Side-chain swaps in an antibody Fv against an aryl-sulfate sulfotransferase

The target was an aryl-sulfate sulfotransferase from Alphaproteobacteria, possibly just one domain of it, with this sequence: MIRKHSASLHGHRTSFSLEDEFWAELKAIATARAVPLAALISEIDDNRAPESNLSSALRIHVLSWLKNRS

The binder was an antibody Fv, which started as: VH: QVQLVQSGAEVKKPGASVKVSCKASGYTFTDYSIHWVRQAPGQGLEWMGWIDPKIGTTNYAQKVQGRVTMTADTSTSTAYMDLRSLRSDDTAVYYCARYDADYGLDVWGQGTTVTVSS VL: DIVMTQTPLSLSVTPGQPASISCKSSQSLLLSDVNAYLYWYLQKPGQPPQLLIYEVSNRFSGVPDRFSGSGSGTDFTLKISRVEAEDVGIYYCMQLYQGRTTFGQGTKVEIK

Structure prediction before any mutation:
Amino acid sequence: MIRKHSASLHGHRTSFSLEDEFWAELKAIATARAVPLAALISEIDDNRAPESNLSSALRIHVLSWLKNRS
Amino acid sequence: QVQLVQSGAEVKKPGASVKVSCKASGYTFTDYSIHWVRQAPGQGLEWMGWIDPKIGTTNYAQKVQGRVTMTADTSTSTAYMDLRSLRSDDTAVYYCARYDADYGLDVWGQGTTVTVSS
Amino acid sequence: DIVMTQTPLSLSVTPGQPASISCKSSQSLLLSDVNAYLYWYLQKPGQPPQLLIYEVSNRFSGVPDRFSGSGSGTDFTLKISRVEAEDVGIYYCMQLYQGRTTFGQGTKVEIK
Repeated sequence: MIRKHSASLHGHRTSFSLEDEFWAELKAIATARAVPLAALISEIDDNRAPESNLSSALRIHVLSWLKNRS
Repeated sequence: QVQLVQSGAEVKKPGASVKVSCKASGYTFTDYSIHWVRQAPGQGLEWMGWIDPKIGTTNYAQKVQGRVTMTADTSTSTAYMDLRSLRSDDTAVYYCARYDADYGLDVWGQGTTVTVSS
Repeated sequence: DIVMTQTPLSLSVTPGQPASISCKSSQSLLLSDVNAYLYWYLQKPGQPPQLLIYEVSNRFSGVPDRFSGSGSGTDFTLKISRVEAEDVGIYYCMQLYQGRTTFGQGTKVEIK
């Protein structure tokens, strides 16, 4: 199920949509790194390509993280 | 109902080791890290470290680095904290707590009293 | 490690009066404008700590609205608008910054 989320990034409210499965994996990444979920989302947003949207960057981050785990 | 249940009280002599267990129930154990926090009598809370039970990654507080090992058994949903070379100032209540990325340390165990005395 | 300093360390409050607890960090807890690395806990007598406030200002489930958190950077505050008997205990701030955490020394709140 896709859900709308919002986060405060650089003083602005930013909204994005993400499937429940990807949201759960982002939470798992933040847990594994012992960082708040808001902080992980901000890191991903800060490092995404300018032409990339946040939802896509979040999904790609999840994909990359899962592929790099042994 | 999410729950962390810890092993019972321990009395140890200086130089010995103690291993405290923390059994999780009511949630998927490998989705959350387990933090260990201790509290000496009449003192504040002191963070000791955490373990990610999925991959076994750990991070330890500087004060206990070299004396502590944190492990997890995913088959029993149980985290362990092993503290070696005990000293009298290790006398404390030891808590485990679940880390939730949304809320922080949201569920705490009941605490395990460890007394180190001659 | 980041040192968290709480003031006051002890607070005696007349029932129904406000209370305010300060927590200051030895370095800024802002990372890329994210103000989310500070938490408040209450430890009632004989109990483990319980979460009150997460990510600076959000009340955890079941926490009464007389509790509020605020602050940014190095300076953070927990306020209790009207202290009740059930609020007695030791209040701790906790930072979680870059995979490590520390607690403040605690503030004991009691009723006079």

The site lay mainly on two helical stretches of the target, Lys27 to Arg33 and Leu37 to Asp46, and the loop of Ala34, Val35 and Pro36 between them. Numbering is sequential along each chain and follows no antibody scheme. All structures and effects on binding described here were computed, not measured.

At the start, heavy-chain Tyr99 and Ala101 hydrogen-bonded to the target backbone, while heavy-chain Asp100 and Asp102 formed salt bridges with target Lys27. Heavy-chain Trp50 rested on target Ala34, and light-chain Val34 and Tyr37 between them covered target Pro36 and Ala39.

Carrying heavy-chain A101I, the Fv was predicted to bind more weakly than the starting design. Ala101, in CDR-H3, had sat against target Ala30 and shared a backbone hydrogen bond with target Leu37. With isoleucine the complex could not be placed reliably, perhaps because the side chain was too large for so close an approach.

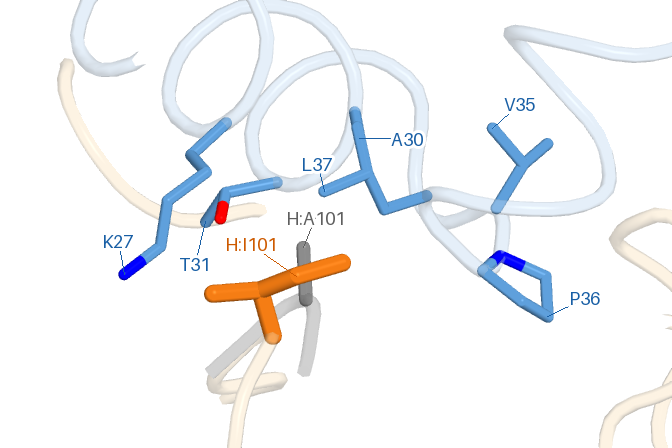
Heavy-chain A101I, with the old side chain in gray, the new one in orange and target residues, including Ala30 and Leu37, in blue. The close-ups each come from a single predicted structure, whose polar contacts are dashed; the text follows the consensus of the predictions, so the two can differ.

The variant with heavy-chain I55T and light-chain Y37V was also built from the starting design, and was modelled as the weaker binder. Ile55 in CDR-H2 had only grazed target Arg69, whereas Tyr37 in CDR-L1 had lain against target Pro36 and Ala39. No dependable pose emerged. Aromatic rings pack well on proline, so the lost tyrosine was the likelier cause, though the swaps were not separated.

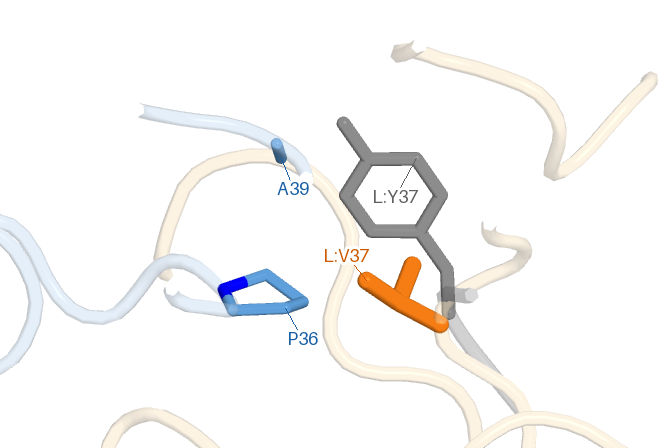
Light-chain Y37V, superposed on the earlier pose, with target Pro36 and Ala39.

What heavy-chain S33L did was boost predicted binding. Ser33 in CDR-H1 had hardly reached target Thr31, but leucine packed against both Thr31 and Ala34, while heavy-chain Tyr99 gave up its packing on Thr31. The methyl groups of these two target residues probably suited a longer, nonpolar partner. This became the best design so far.

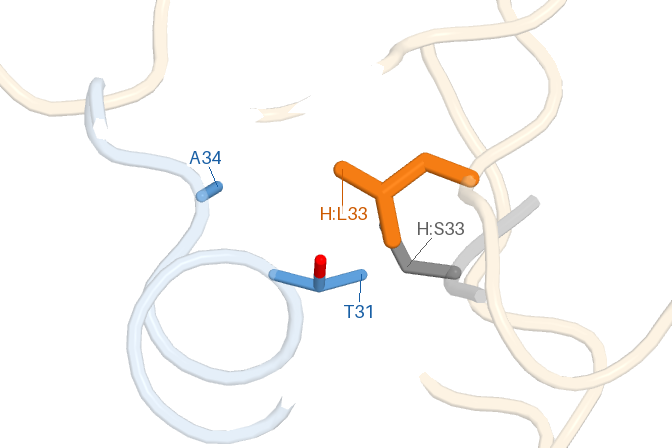
Heavy-chain S33L beside target Thr31 and Ala34.

Once heavy-chain Y99L and light-chain G99V were introduced into that design, it became a weaker binder in the prediction, with no trustworthy pose. Leucine could not supply the side-chain hydrogen bond from Tyr99 to the backbone of target Val35. Valine also added bulk in CDR-L3, where Gly99 had just brushed target Ala34. Either swap could have been responsible.

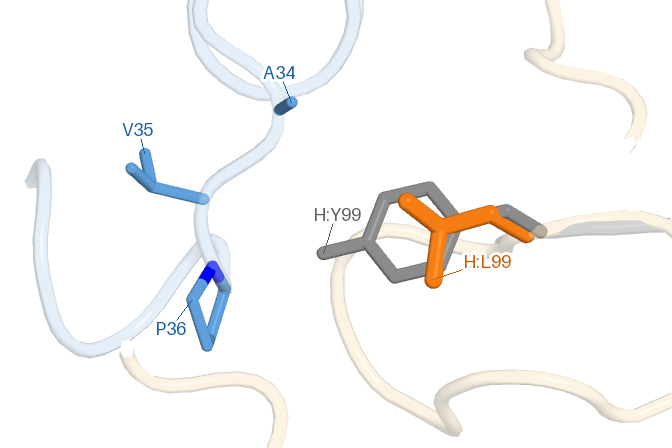
Heavy-chain Y99L, overlaid on the earlier pose, with target Ala34, Val35 and Pro36.

Light-chain E55R fell far short of the best design so far in computed binding. Glu55 in CDR-L2 had made only glancing contact with target Pro36 and Ala38, and the variant could not be positioned with any certainty. Such light contacts did not explain so large a loss, though arginine's length or the reversed charge may have mattered.

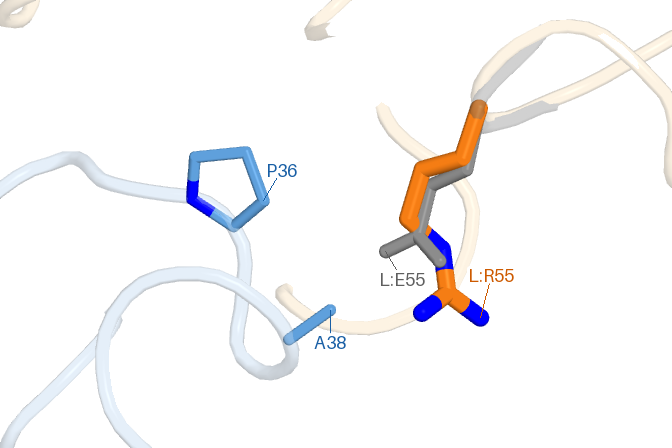
Light-chain E55R, superposed on the earlier pose, near target Pro36 and Ala38.

Carrying light-chain Y37L and G99N, the Fv was expected to bind far more weakly than the best design so far. Again the ring over target Pro36 and Ala39 was gone, again the glycine near target Ala34 had gained a side chain, and the pose was uncertain. Both positions had featured in earlier losing pairs, but neither had been changed alone.

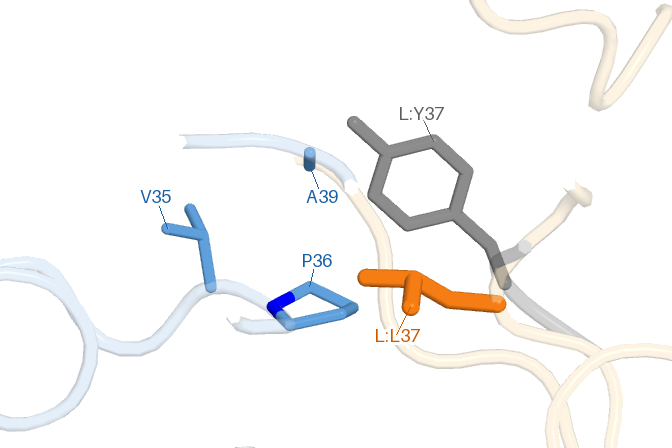
Light-chain Y37L, overlaid on the earlier pose, with target Val35, Pro36 and Ala39.

The variant with heavy-chain D52Y and light-chain S32N, built from the best design so far, was predicted to be the stronger binder. Asp52 in CDR-H2 had skimmed target Ala32, whereas tyrosine lay against both Thr31 and Ala32. Light-chain residue 32 stayed at the margin, near target His10 and Asp46. A ring covering small helical side chains was the more plausible source of the gain, though it was not tested separately. Both swaps were carried forward.

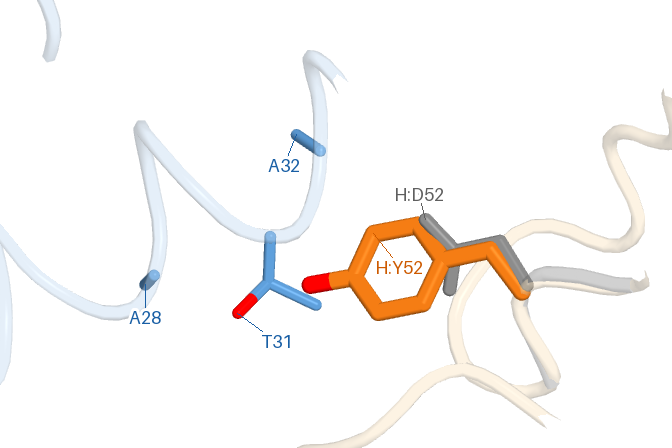
Heavy-chain D52Y with target Ala28, Thr31 and Ala32.

Once heavy-chain D102S and light-chain G99D were added, modelled binding became far weaker, and no convincing pose remained. Serine removed the charge with which Asp102 in CDR-H3 had paired with target Lys27. The light-chain swap put a carboxylate near nonpolar target Ala34, where shedding water could be costly. One or both may have driven the loss.

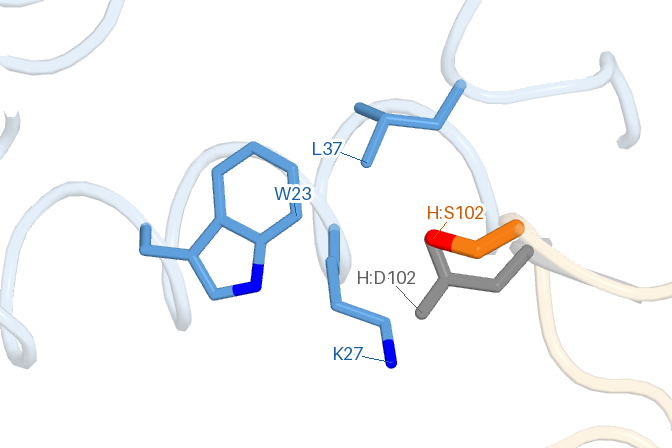
Heavy-chain D102S with target Trp23, Lys27 and Leu37.

Heavy-chain A101G with light-chain V34L underperformed the best design so far by a wide margin in predicted binding. Ala101 had held the backbone hydrogen bond to target Leu37, and Val34 in CDR-L1 had leaned on target Ala39. The new contacts could not be read reliably. Glycine can make the same backbone bond, but its flexibility may have loosened the loop.

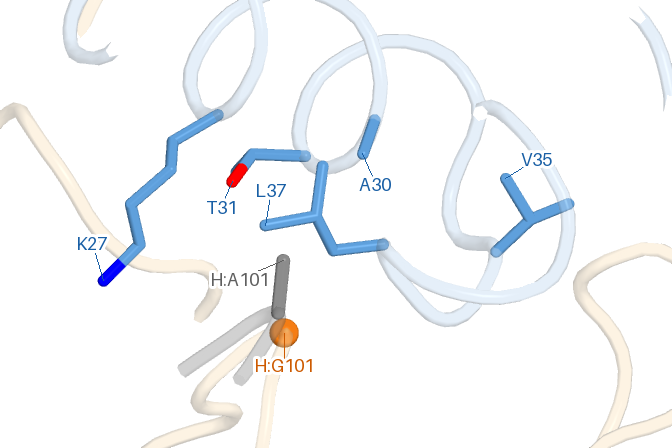
Heavy-chain A101G with target Lys27, Ala30, Thr31 and Leu37.

Carrying heavy-chain A101V and the same light-chain V34L, the Fv was predicted to bind more strongly than the best design so far. Val101 kept the backbone bond and nestled among target Lys27, Ala30, Thr31 and Leu37, although heavy-chain Asp100 lost its salt bridge to Lys27. Light-chain Leu34 rested on target Ala39 as valine had. Because the previous variant shared V34L, the gap between the two came from position 101, where valine apparently filled a space that glycine left empty and isoleucine overfilled. The contribution of V34L itself stayed unknown, and both swaps were kept.

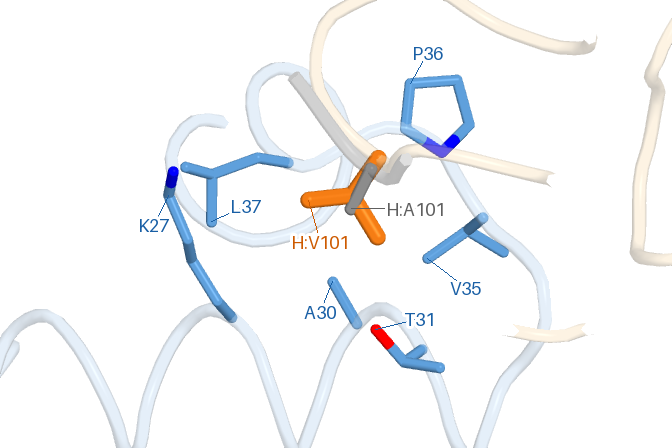
Heavy-chain A101V with target Lys27, Ala30, Thr31 and Leu37.

The heavy-chain V101P variant was built from this new best design and was computed to be much the weaker binder. Proline lost the packing on target Thr31 but kept the other contacts, including the backbone bond to target Leu37, and heavy-chain Asp100 regained its salt bridge. The contacts hardly accounted for the size of the drop; proline's rigid ring may have strained the loop.

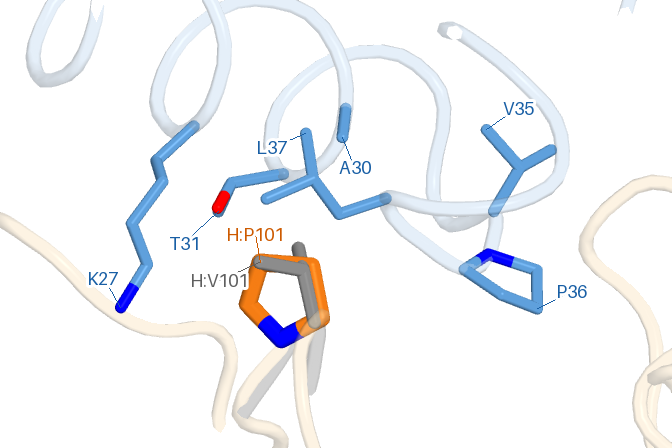
Heavy-chain V101P with target Lys27, Ala30, Thr31 and Leu37.

Heavy-chain D31S essentially left predicted binding as it was. Either side chain at this CDR-H1 position only grazed target Thr31. Elsewhere, light-chain Asn32 gained a hydrogen bond to target Asp46 and light-chain Leu34 reached target Ala38, while heavy-chain Lys54 came near the like charge of target Arg69. The swap was not kept.

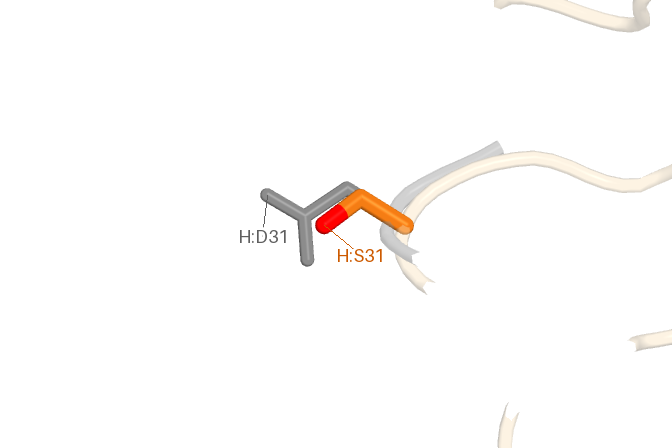
Heavy-chain D31S, with no target residue near enough to be drawn.

Once light-chain D33Q and E55Y were introduced, the Fv was modelled as weaker than the best design so far. Gln33 in CDR-L1 stayed peripheral, brushing target Gly11 as well as His10. Tyr55 packed against target Pro36 and Ala38, which glutamate had scarcely reached, and light-chain Asn32 gained a hydrogen bond to target Asp46. These added contacts did not explain the loss, which may have reflected the removal of one or both negative charges.

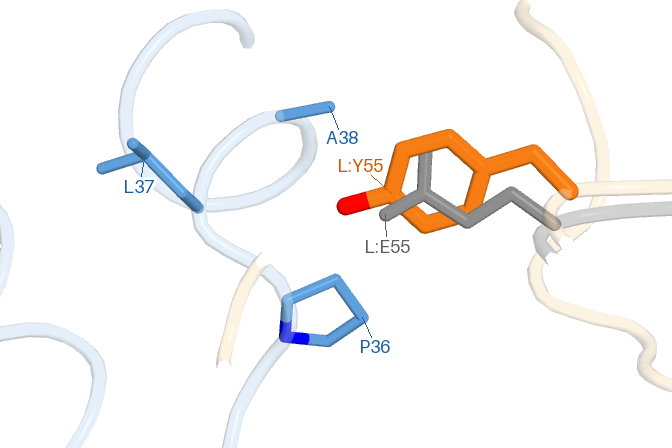
Light-chain E55Y with target Pro36, Leu37 and Ala38.

Heavy-chain Y32R with light-chain E55I trailed the best design so far in computed binding. Arg32 in CDR-H1, like the tyrosine before it, only skimmed target Thr31. Ile55 made no consistent target contact, and light-chain Leu34 came away from target Ala39. Basic, aromatic and aliphatic replacements of light-chain Glu55 had now all accompanied losses, suggesting that the glutamate mattered more than its contacts implied.

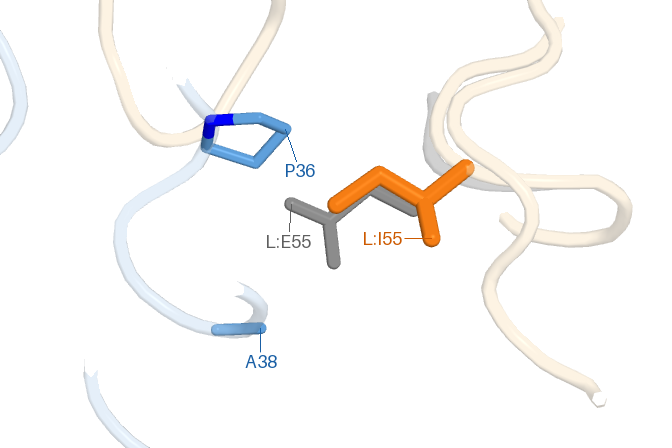
Light-chain E55I with target Pro36 and Ala38.

Carrying heavy-chain Y99F and V101P, the Fv was expected to bind more weakly than the best design so far. Phe99 still covered target Ala34 and Val35 but lacked the hydroxyl that had bonded to the Val35 backbone. Pro101 traded target Thr31 for Pro36, and heavy-chain Asp100 again paired with target Lys27. Since proline alone had produced a larger drop, this variant did not establish a cost for losing the hydroxyl.

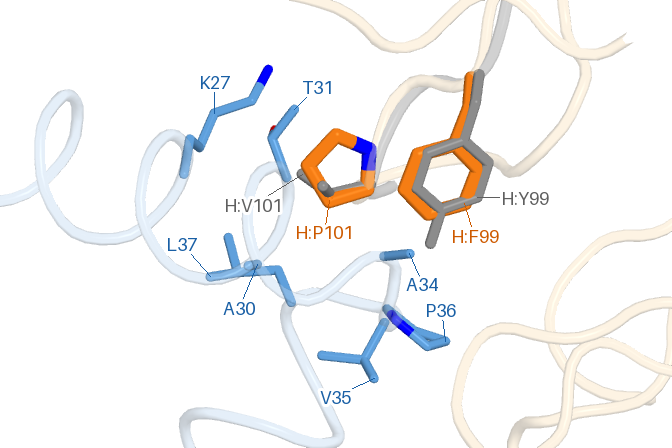
Heavy-chain Y99F and V101P with target residues including Lys27, Ala34, Val35 and Leu37.

The best design overall carried heavy-chain S33L, D52Y and A101V with light-chain S32N and V34L. It was predicted to bind far better than the start, through a confidently modelled interface. Its sequence was: VH: QVQLVQSGAEVKKPGASVKVSCKASGYTFTDYLIHWVRQAPGQGLEWMGWIYPKIGTTNYAQKVQGRVTMTADTSTSTAYMDLRSLRSDDTAVYYCARYDVDYGLDVWGQGTTVTVSS VL: DIVMTQTPLSLSVTPGQPASISCKSSQSLLLNDLNAYLYWYLQKPGQPPQLLIYEVSNRFSGVPDRFSGSGSGTDFTLKISRVEAEDVGIYYCMQLYQGRTTFGQGTKVEIK

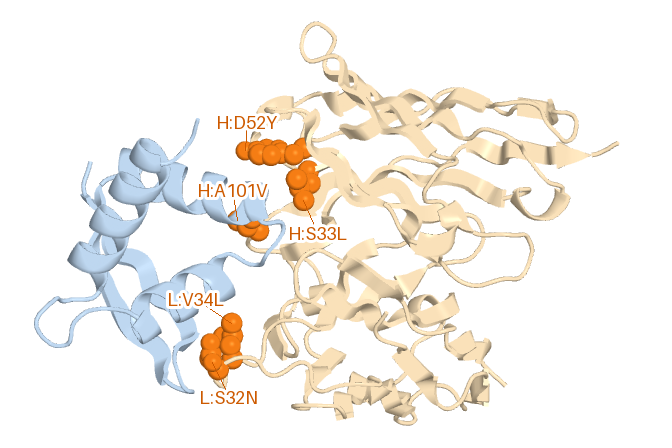
The whole final complex, with the target in pale blue, the binder in pale orange and the side chains that differ from the start as orange spheres.

The predictions favored close, largely nonpolar cover of the target from Ala30 to Ala39. On the heavy chain, that meant leucine at 33 and tyrosine at 52 over target Thr31 and its neighbors, alongside Trp50 on target Ala34. It also meant a compact valine at 101, backbone-bonded to target Leu37, with Tyr99 bonded to target Val35 and an acidic residue at 102 facing target Lys27. On the light chain, aromatic Tyr37 and the leucines at 34 and 96 covered target Pro36 and Ala39 between them.

The predictions disfavored isoleucine, glycine or proline at heavy-chain 101 and replacement of light-chain Glu55, especially by arginine. On the less certain evidence of paired swaps, they also argued against removing the rings at heavy-chain 99 and light-chain 37, neutralizing heavy-chain Asp102, or giving light-chain Gly99 a side chain.